Side-chain changes in a minibinder against a Fusobacterium helix-turn-helix protein

The starting design is a 75-residue minibinder that lays three helices against the helical C-terminal region of its target, a DNA-binding helix-turn-helix protein from Fusobacterium. All structures and outcomes here are computed predictions, untested by experiment.

Target sequence: MAEIKDRILDLRIENSLTQSQMAKIFDVGISTISMWEQGQRIPRPNTLQEICDYFNVDMDYLMGRSDIRNRYQAGLKYDWENKKEEKENNIFSKLTDEELAKLEKFKNMSTVMFMNEGNDISDEDKETLATAYAEVLISQRKK

Starting binder sequence: SNMTEATIKMAIKFGAGESDVAVVVMLIVYTTEYLMKKKMGMPVSRKDLIEKIIREVDENEPELRRLWRELKRQQ

Predicted structure:
């Protein structure tokens, strides 16, 4: 299972950046880069988005929820039949595009909130959170 | 600021609108309780969690929308 710390390190190494260079790019101290890469701290929400924008990766990739770096680029090569089958077999396939966007924002926010408070949540717990939000979103459609 | 206020402030930073605030807050509050109970070895139910969140959203939405507007203005 990939973690944010591993993804940040991988992105830096793959792009031939030193910690000092990365610190300059994101306007933080070198010790901050080190803490991110050791898993001692997660970047703030704005910084997470800046990292995604700079390296051209999706937030799901950075957060370790996906191995697909950029779904737009992957969509150019992705087998749509596998994607359709996954949607038919789970609650997330019942969501509208707007509801899926809300789910993704929530996933990003909850990951940052729980991990920065020292809470370690399992993949099962992440799935529980996502499923609960999906069910609640469907329940609220009458509004 | 309490947990509710902190959650709304974070939700605003992540782009959640006024119409989303009650769901986001109740999800965070009761999912935190769920995870704490699970860590303590207490019985937990995903169905009970979802039902409670839906009820609490319906009960608290007007107040949470009002608080969202207040906190949005402060930014």
């Amino acid at each position: 299972m990939a973690e944010i710390k591993d993804r940040i390190l991988d992105l830096r190494i793959e792009n031939s950046l030193t910690q000092s260079q990365m610190a300059k790019i994101f306007d933080v101290g070198i010790s901050t880069i080190s803490m991110w890469e050791q898993g001692q701290r997660i970047p703030r929400p704005n910084t997470l988005q800046e990292i995604c924008d700079y390296f051209n990766v999706d937030m799901d990739y950075l957060m370790g929820r996906s191995d697909i770096r950029n779904r737009y680029q992957a969509g150019l090569k992705y087998d749509w039949e596998n994607k359709k089958e996954e949607k038919e077999n789970n609650i997330f396939s019942k969501l509208t595009d707007e509801e899926l966007a809300k789910l993704e924002k929530f996933k990003n926010m909850s990951t940052v909130m729980f991990m920065n408070e020292g809470n370690d949540i399992s993949d099962e717990d992440k799935e529980t959170l996502a499923t609960a939000y999906a069910e609640v979103l469907i329940s609220q459609r009458k509004k | 600021s309490n947990m509710t206020e902190a959650t709304i402030k974070m939700a605003i930073k992540f782009g959640a609108g006024e119409s989303d605030v009650a769901v986001v807050v109740m999800l965070i509050v009761y999912t935190t309780e769920y995870l704490m109970k699970k860590k303590m070895g207490m019985p937990v139910s995903r169905k009970d969690l979802i039902e409670k969140i839906i009820r609490e959203v319906d009960e608290n939405e007007p107040e949470l929308r009002r608080l969202w507007r207040e906190l949005k203005r402060q930014q």

The binder's second helix forms the middle of the interface, where Val23, Val24, Leu27, Ile28 and Thr31 meet a largely nonpolar target surface that includes Phe106, Met109, Leu129, Tyr133 and Val136. On one side, Met10 and Phe14 of the first helix gather around target Met109. On the other, the third helix follows the target from Thr128 to Lys143. Salt bridges lie at the edges. Each round makes one change to the best design so far.

1. Relative to the starting design, Leu35Ile is not predicted to alter association with the target. In the second helix, leucine touches target Phe114 and Asp125, whereas its isomer reaches only Asp125. The contact with the aromatic ring appears dispensable, but the change brings no advantage and Leu35 stays.

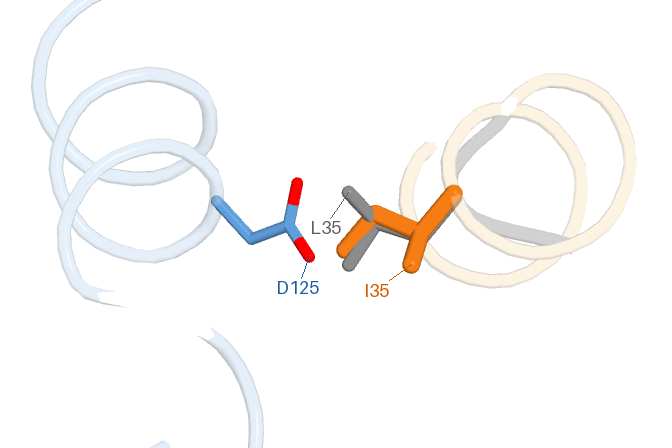
Leu35Ile is shown by target Asp125, with the old binder laid onto the new pose, the old side chain gray, the new one orange and the target blue. The close-ups each come from a single predicted structure, whose polar contacts are dashed; the discussion ignores those that don't recur across predictions.

2. The Ile53Val variant seemingly has the same computed affinity as the starting design. Valine is one carbon smaller, yet still reaches target Val136 from the third helix. Small shifts in the second helix's contacts accompany it without evident net effect, and the binder keeps Ile53.

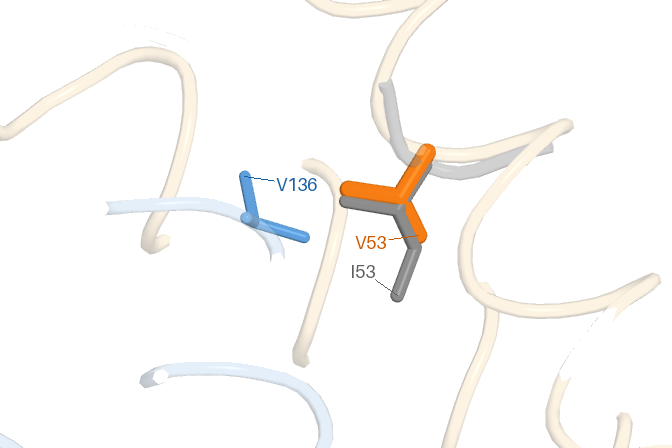
Ile53Val is shown beside target Val136.

3. After Arg46Phe, the binder is predicted to hold the target more tightly than the starting design does. Arginine, early in the third helix, lies against target Thr128 and forms a hydrogen bond to it. Phenylalanine gives up that bond but covers target Thr128, Thr131 and Ala132, whose methyl groups plausibly suit a nonpolar ring better than a flexible, charged chain. Elsewhere, binder Thr32 and Leu35 gain contacts, while Ile28 parts from target Met113 and binder Lys38 loses its salt bridge to target Asp125. Phe46 is carried forward.

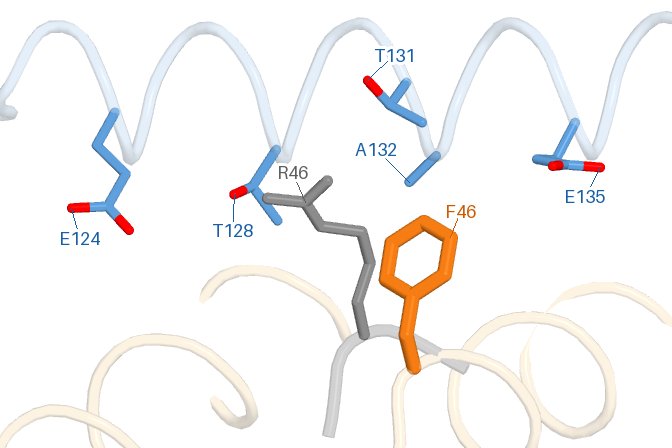
Arg46Phe is shown with target Glu124, Thr128, Thr131, Ala132 and Glu135.

4. Met10Phe leaves the modelled association about level with that of the best design so far. Methionine in the first helix already rests against target Met109, Val112 and Met113. The ring keeps these partners and adds target Asn116, a polar residue that probably offers it little reward. Met10 is retained.

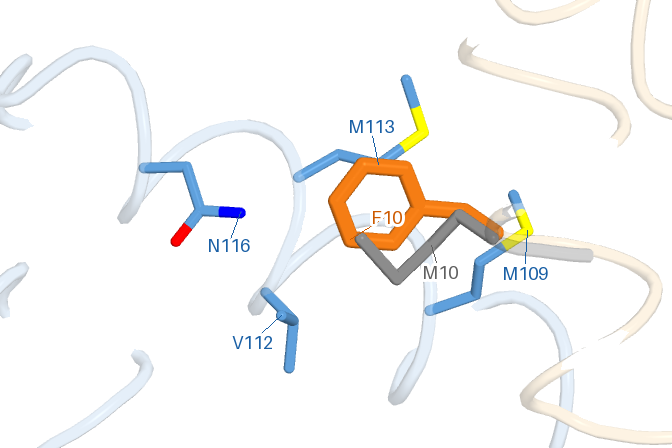
Met10Phe is shown among target Met109, Val112, Met113 and Asn116.

5. The predicted affinity of the Asp20Glu variant matches that of the best design so far. Aspartate in the second helix forms a salt bridge with target Lys102. The longer glutamate still touches that lysine but pairs its charge with target Lys105. One ion pair seems as useful as the other, and Asp20 remains.

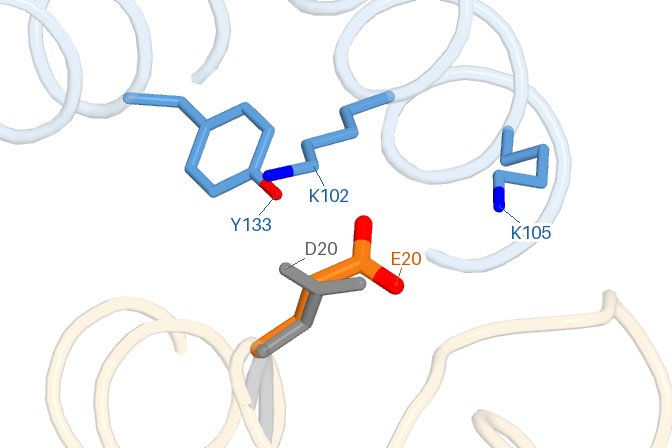
Asp20Glu is overlaid near target Lys102, Lys105 and Tyr133.

6. With Val24Leu, the binder is expected to grip the target more tightly than the best design so far does. Valine in the second helix touches target Met109, whereas leucine meets the rings of target Phe106 and Tyr133. Its longer reach probably fills this aromatic part of the surface better, outweighing the packing lost at binder Asp20 and Thr32. Leu24 joins Phe46 in the design.

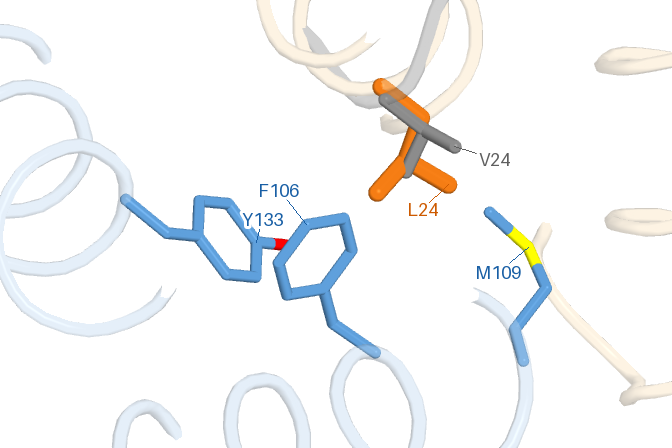
Val24Leu is shown with target Phe106, Met109 and Tyr133.

7. Relative to the best design so far, Ile54Val makes no clear difference to the predicted association. Isoleucine in the third helix leans on target Ser139, while valine only grazes target Ser139 and Gln140. Nonpolar bulk probably earns little against this polar patch. Ile54 stays.

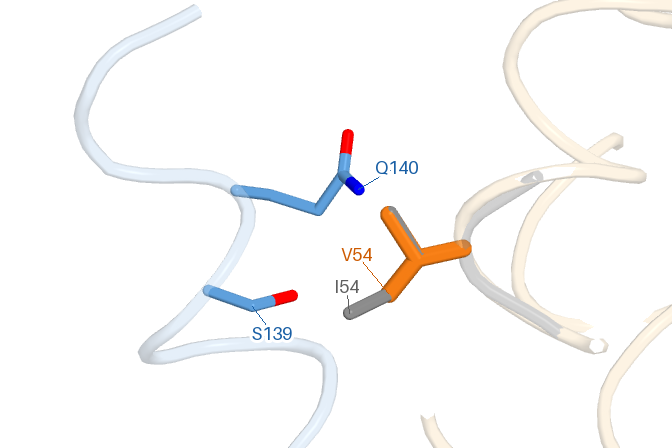
Ile54Val is overlaid beside target Ser139 and Gln140.

8. The Leu35Arg variant has a lower computed affinity than the best design so far. Leucine at this stage touches target Asp125 and Thr128, and arginine loses the threonine while forming a salt bridge with the aspartate. Since isoleucine is tolerated here in round 1, a reasonable inference is that the site prefers a compact nonpolar group. An ion pair does not always repay the cost of stripping water from its charges. The binder keeps Leu35.

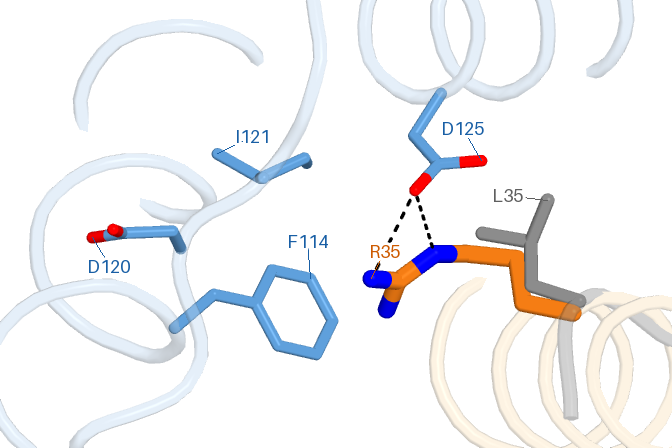
Leu35Arg is overlaid among target Phe114, Asp120, Ile121 and Asp125.

9. After Lys38Tyr, the modelled binder holds on about as tightly as the best design so far. Lysine, late in the second helix, forms a salt bridge with target Glu124, whereas tyrosine finds no lasting partner. The bridge apparently contributes little, as is common for ion pairs exposed to water. Tyrosine is not adopted.

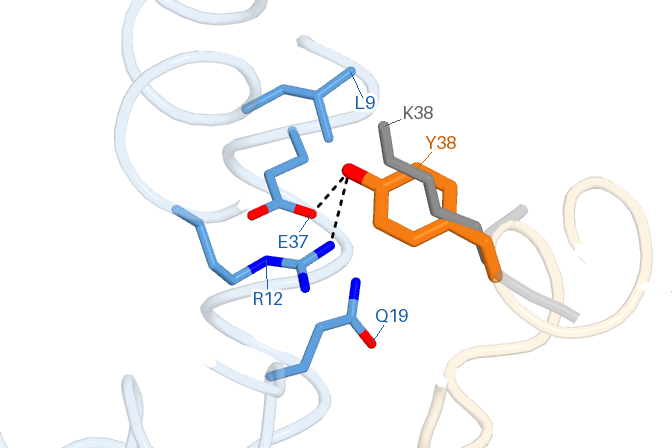
Lys38Tyr is overlaid with target Leu9, Arg12, Gln19 and Glu37 in view.

10. Gly15His neither strengthens nor weakens the predicted association relative to the best design so far. This residue, in the loop after the first helix, forms a hydrogen bond to target Lys105 through its backbone. Histidine preserves the bond, which may be why the side chain makes no difference. Gly15 remains.

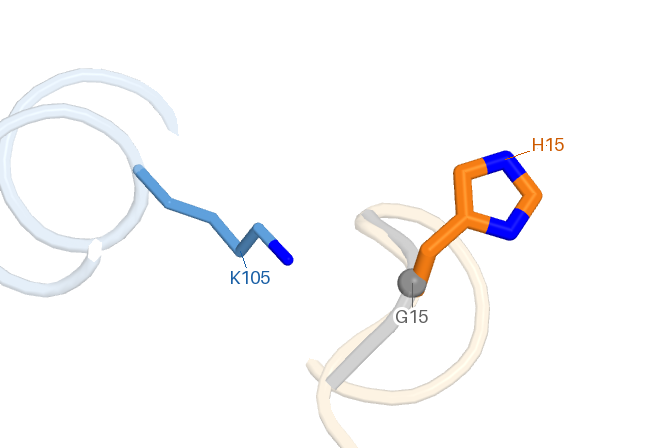
Gly15His is shown next to target Lys105.

11. The Leu27Val variant's predicted affinity is higher than that of the best design so far. In the middle of the second helix, leucine contacts target Phe106, Ala132 and Tyr133. Valine keeps all of these and, although smaller, adds target Val136. Binder Thr31 also reaches target Thr128, and binder Lys39 forms a salt bridge with target Asp125. The shorter side chain may let the whole helix settle more snugly. Val27 is carried forward with Leu24 and Phe46.

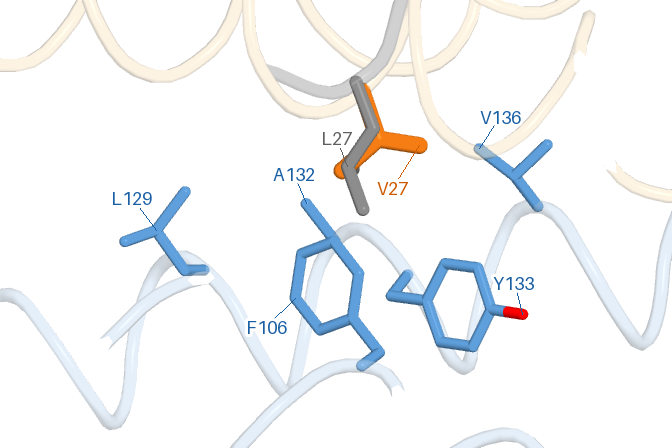
Leu27Val is overlaid among target Phe106, Leu129, Ala132, Tyr133 and Val136.

12. After Phe14Ala, the binder is predicted to hold the target more loosely than the best design so far does. The ring extends from the first helix across target Asn108, Met109 and Val112, while alanine merely brushes target Lys105. The neighbouring backbone hydrogen bond from binder Gly15 is among the other contacts lost. The ring probably both covers nonpolar surface and steadies the adjoining loop, and Phe14 is retained.

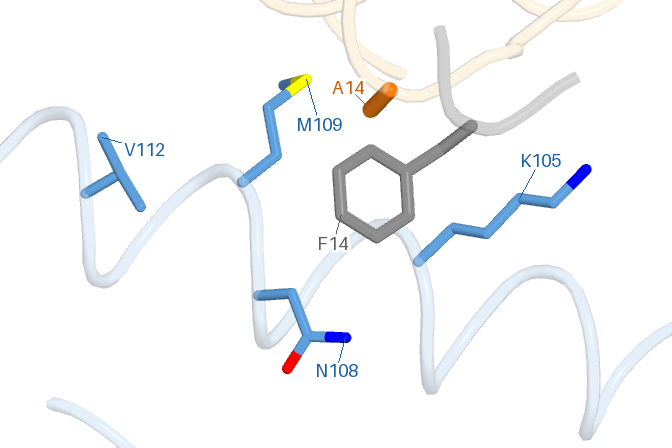
Phe14Ala is shown with target Lys105, Asn108, Met109 and Val112.

13. Compared with the best design so far, Lys47Asn does not alter the computed association. Neither residue makes a persistent contact with the target from this third-helix position. The salt bridge from binder Lys39 disappears without evident cost, which suggests that it is not the main source of the gain in round 11. Lys47 stays.

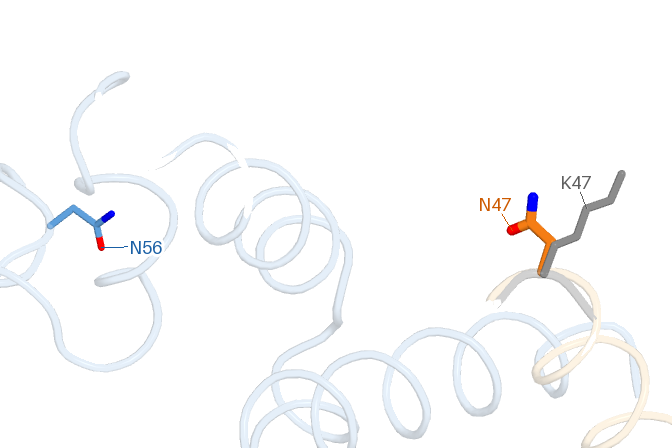
Lys47Asn is shown with target Asn56.

14. Ile53Val, now made in the binder carrying Leu24, Val27 and Phe46, gives about the same predicted affinity as the best design so far. As in round 2, either side chain touches target Val136, so the extra carbon seems unnecessary in both settings. Binder Lys39 again loses its salt bridge. Ile53 is kept.

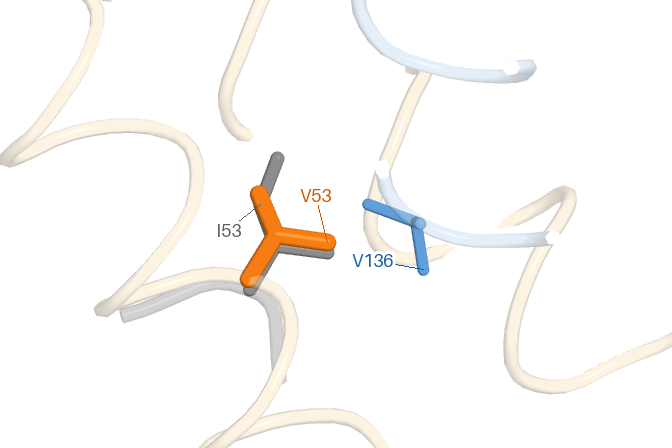
Ile53Val is shown against target Val136.

15. With Ser45Tyr, the binder is expected to hold on about as firmly as the best design so far. Serine, in the loop before the third helix, has no regular target partner, and even the much larger tyrosine only skims target Asp53. So glancing a contact probably buries too little surface to matter. Ser45 remains.

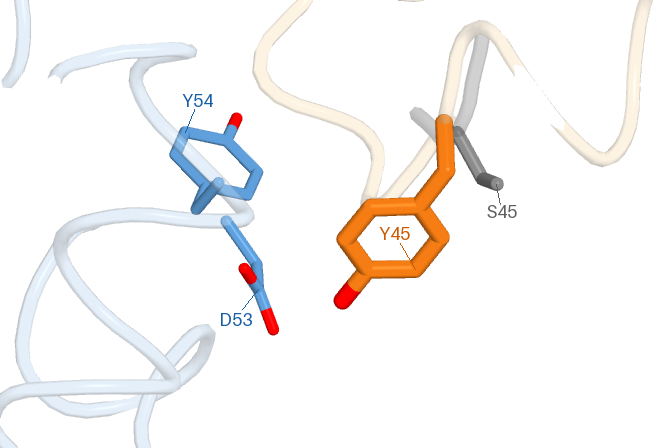
Ser45Tyr is overlaid near target Asp53 and Tyr54.

16. Relative to the best design so far, Pro43Val leaves the modelled association unchanged. Neither side chain engages the target consistently from this same loop, and the loss of binder Lys39's salt bridge again has no apparent effect. Valine is not carried forward.

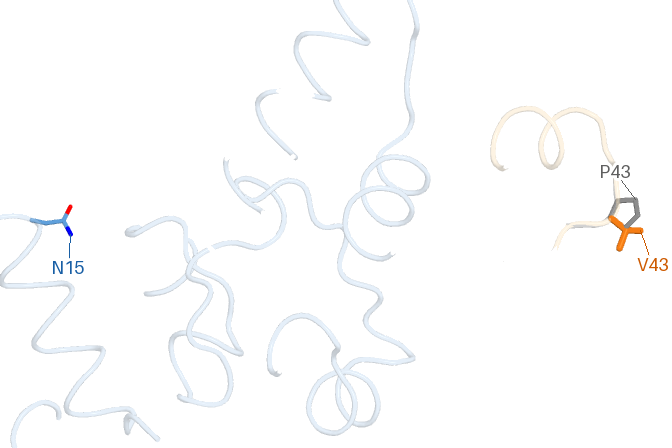
Pro43Val is shown with target Asn15.

17. The Phe14Tyr variant appears equal in computed affinity to the best design so far. Tyrosine covers target Asn108, Met109 and Val112 just as phenylalanine does. Set beside the alanine of round 12, this suggests that the ring does the work and that an added hydroxyl is simply tolerated. Phe14 stays.

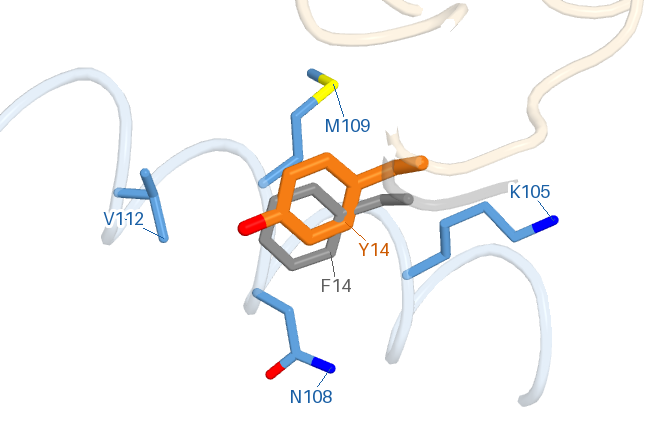
Phe14Tyr is shown among target Lys105, Asn108, Met109 and Val112.

18. After Pro43Gln, the predicted hold on the target is about as tight as in the best design so far. Glutamine, like proline and valine, forms no lasting contact. The loop seems to need neither proline's rigidity nor a particular polarity here, and Pro43 is left in place.

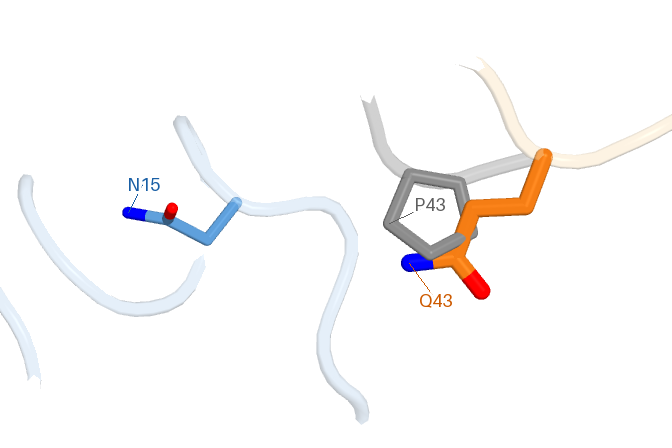
Pro43Gln is shown with target Asn15.

19. Ile54Ala does not shift the predicted association from that of the best design so far. Isoleucine's contact with target Ser139 gives way to a faint touch on Ser139 and Gln140, and binder Val23 parts from target Gln140. The result agrees with round 7 in suggesting that bulk matters little here. Ile54 is retained.

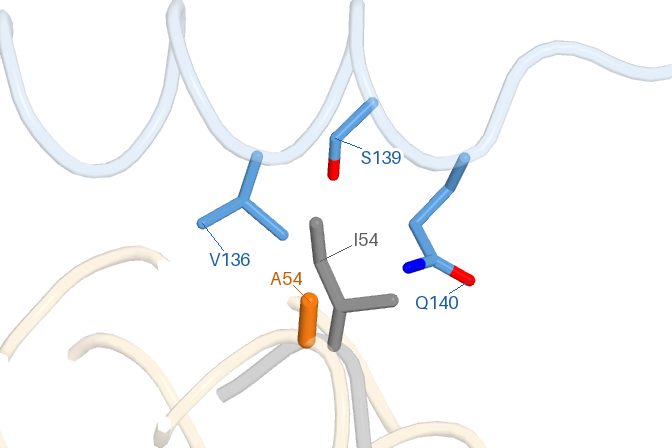
Ile54Ala is shown near target Val136, Ser139 and Gln140.

The best design of the series combines Val24Leu, Leu27Val and Arg46Phe. It ranks far above the starting design, and its interface is predicted with confidence.

Final binder sequence: SNMTEATIKMAIKFGAGESDVAVLVMVIVYTTEYLMKKKMGMPVSFKDLIEKIIREVDENEPELRRLWRELKRQQ

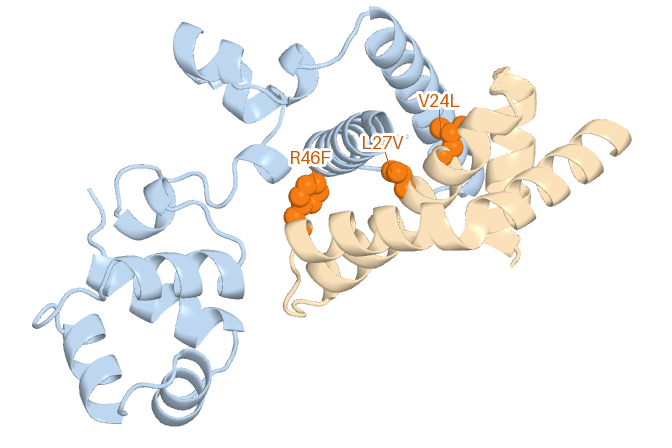
The final complex is shown with the target pale blue, the binder pale orange and the side chains from Val24Leu, Leu27Val and Arg46Phe as orange spheres.

Against this target, the predictions favor well-fitted nonpolar side chains. On the binder's second helix, they prefer leucine at position 24, against target Phe106 and Tyr133, and the smaller valine at position 27, which touches the same rings along with target Ala132 and Val136. Aromatic residues suit the flanks, with phenylalanine at binder position 46 over target Thr128, Thr131 and Ala132, and phenylalanine or tyrosine at binder position 14 over target Met109 and Val112. Binder position 35 accepts leucine or isoleucine. Binder Val23, Ile28, Thr31 and Ile50 also line the interface, although their preferences are untested.

The changes to avoid, by these predictions, are cutting binder position 14 down to alanine and placing arginine at position 35, even with a salt bridge on offer. The substitutions tried in the binder's loops, at its peripheral charges and at positions 10, 53 and 54 make little difference to computed binding.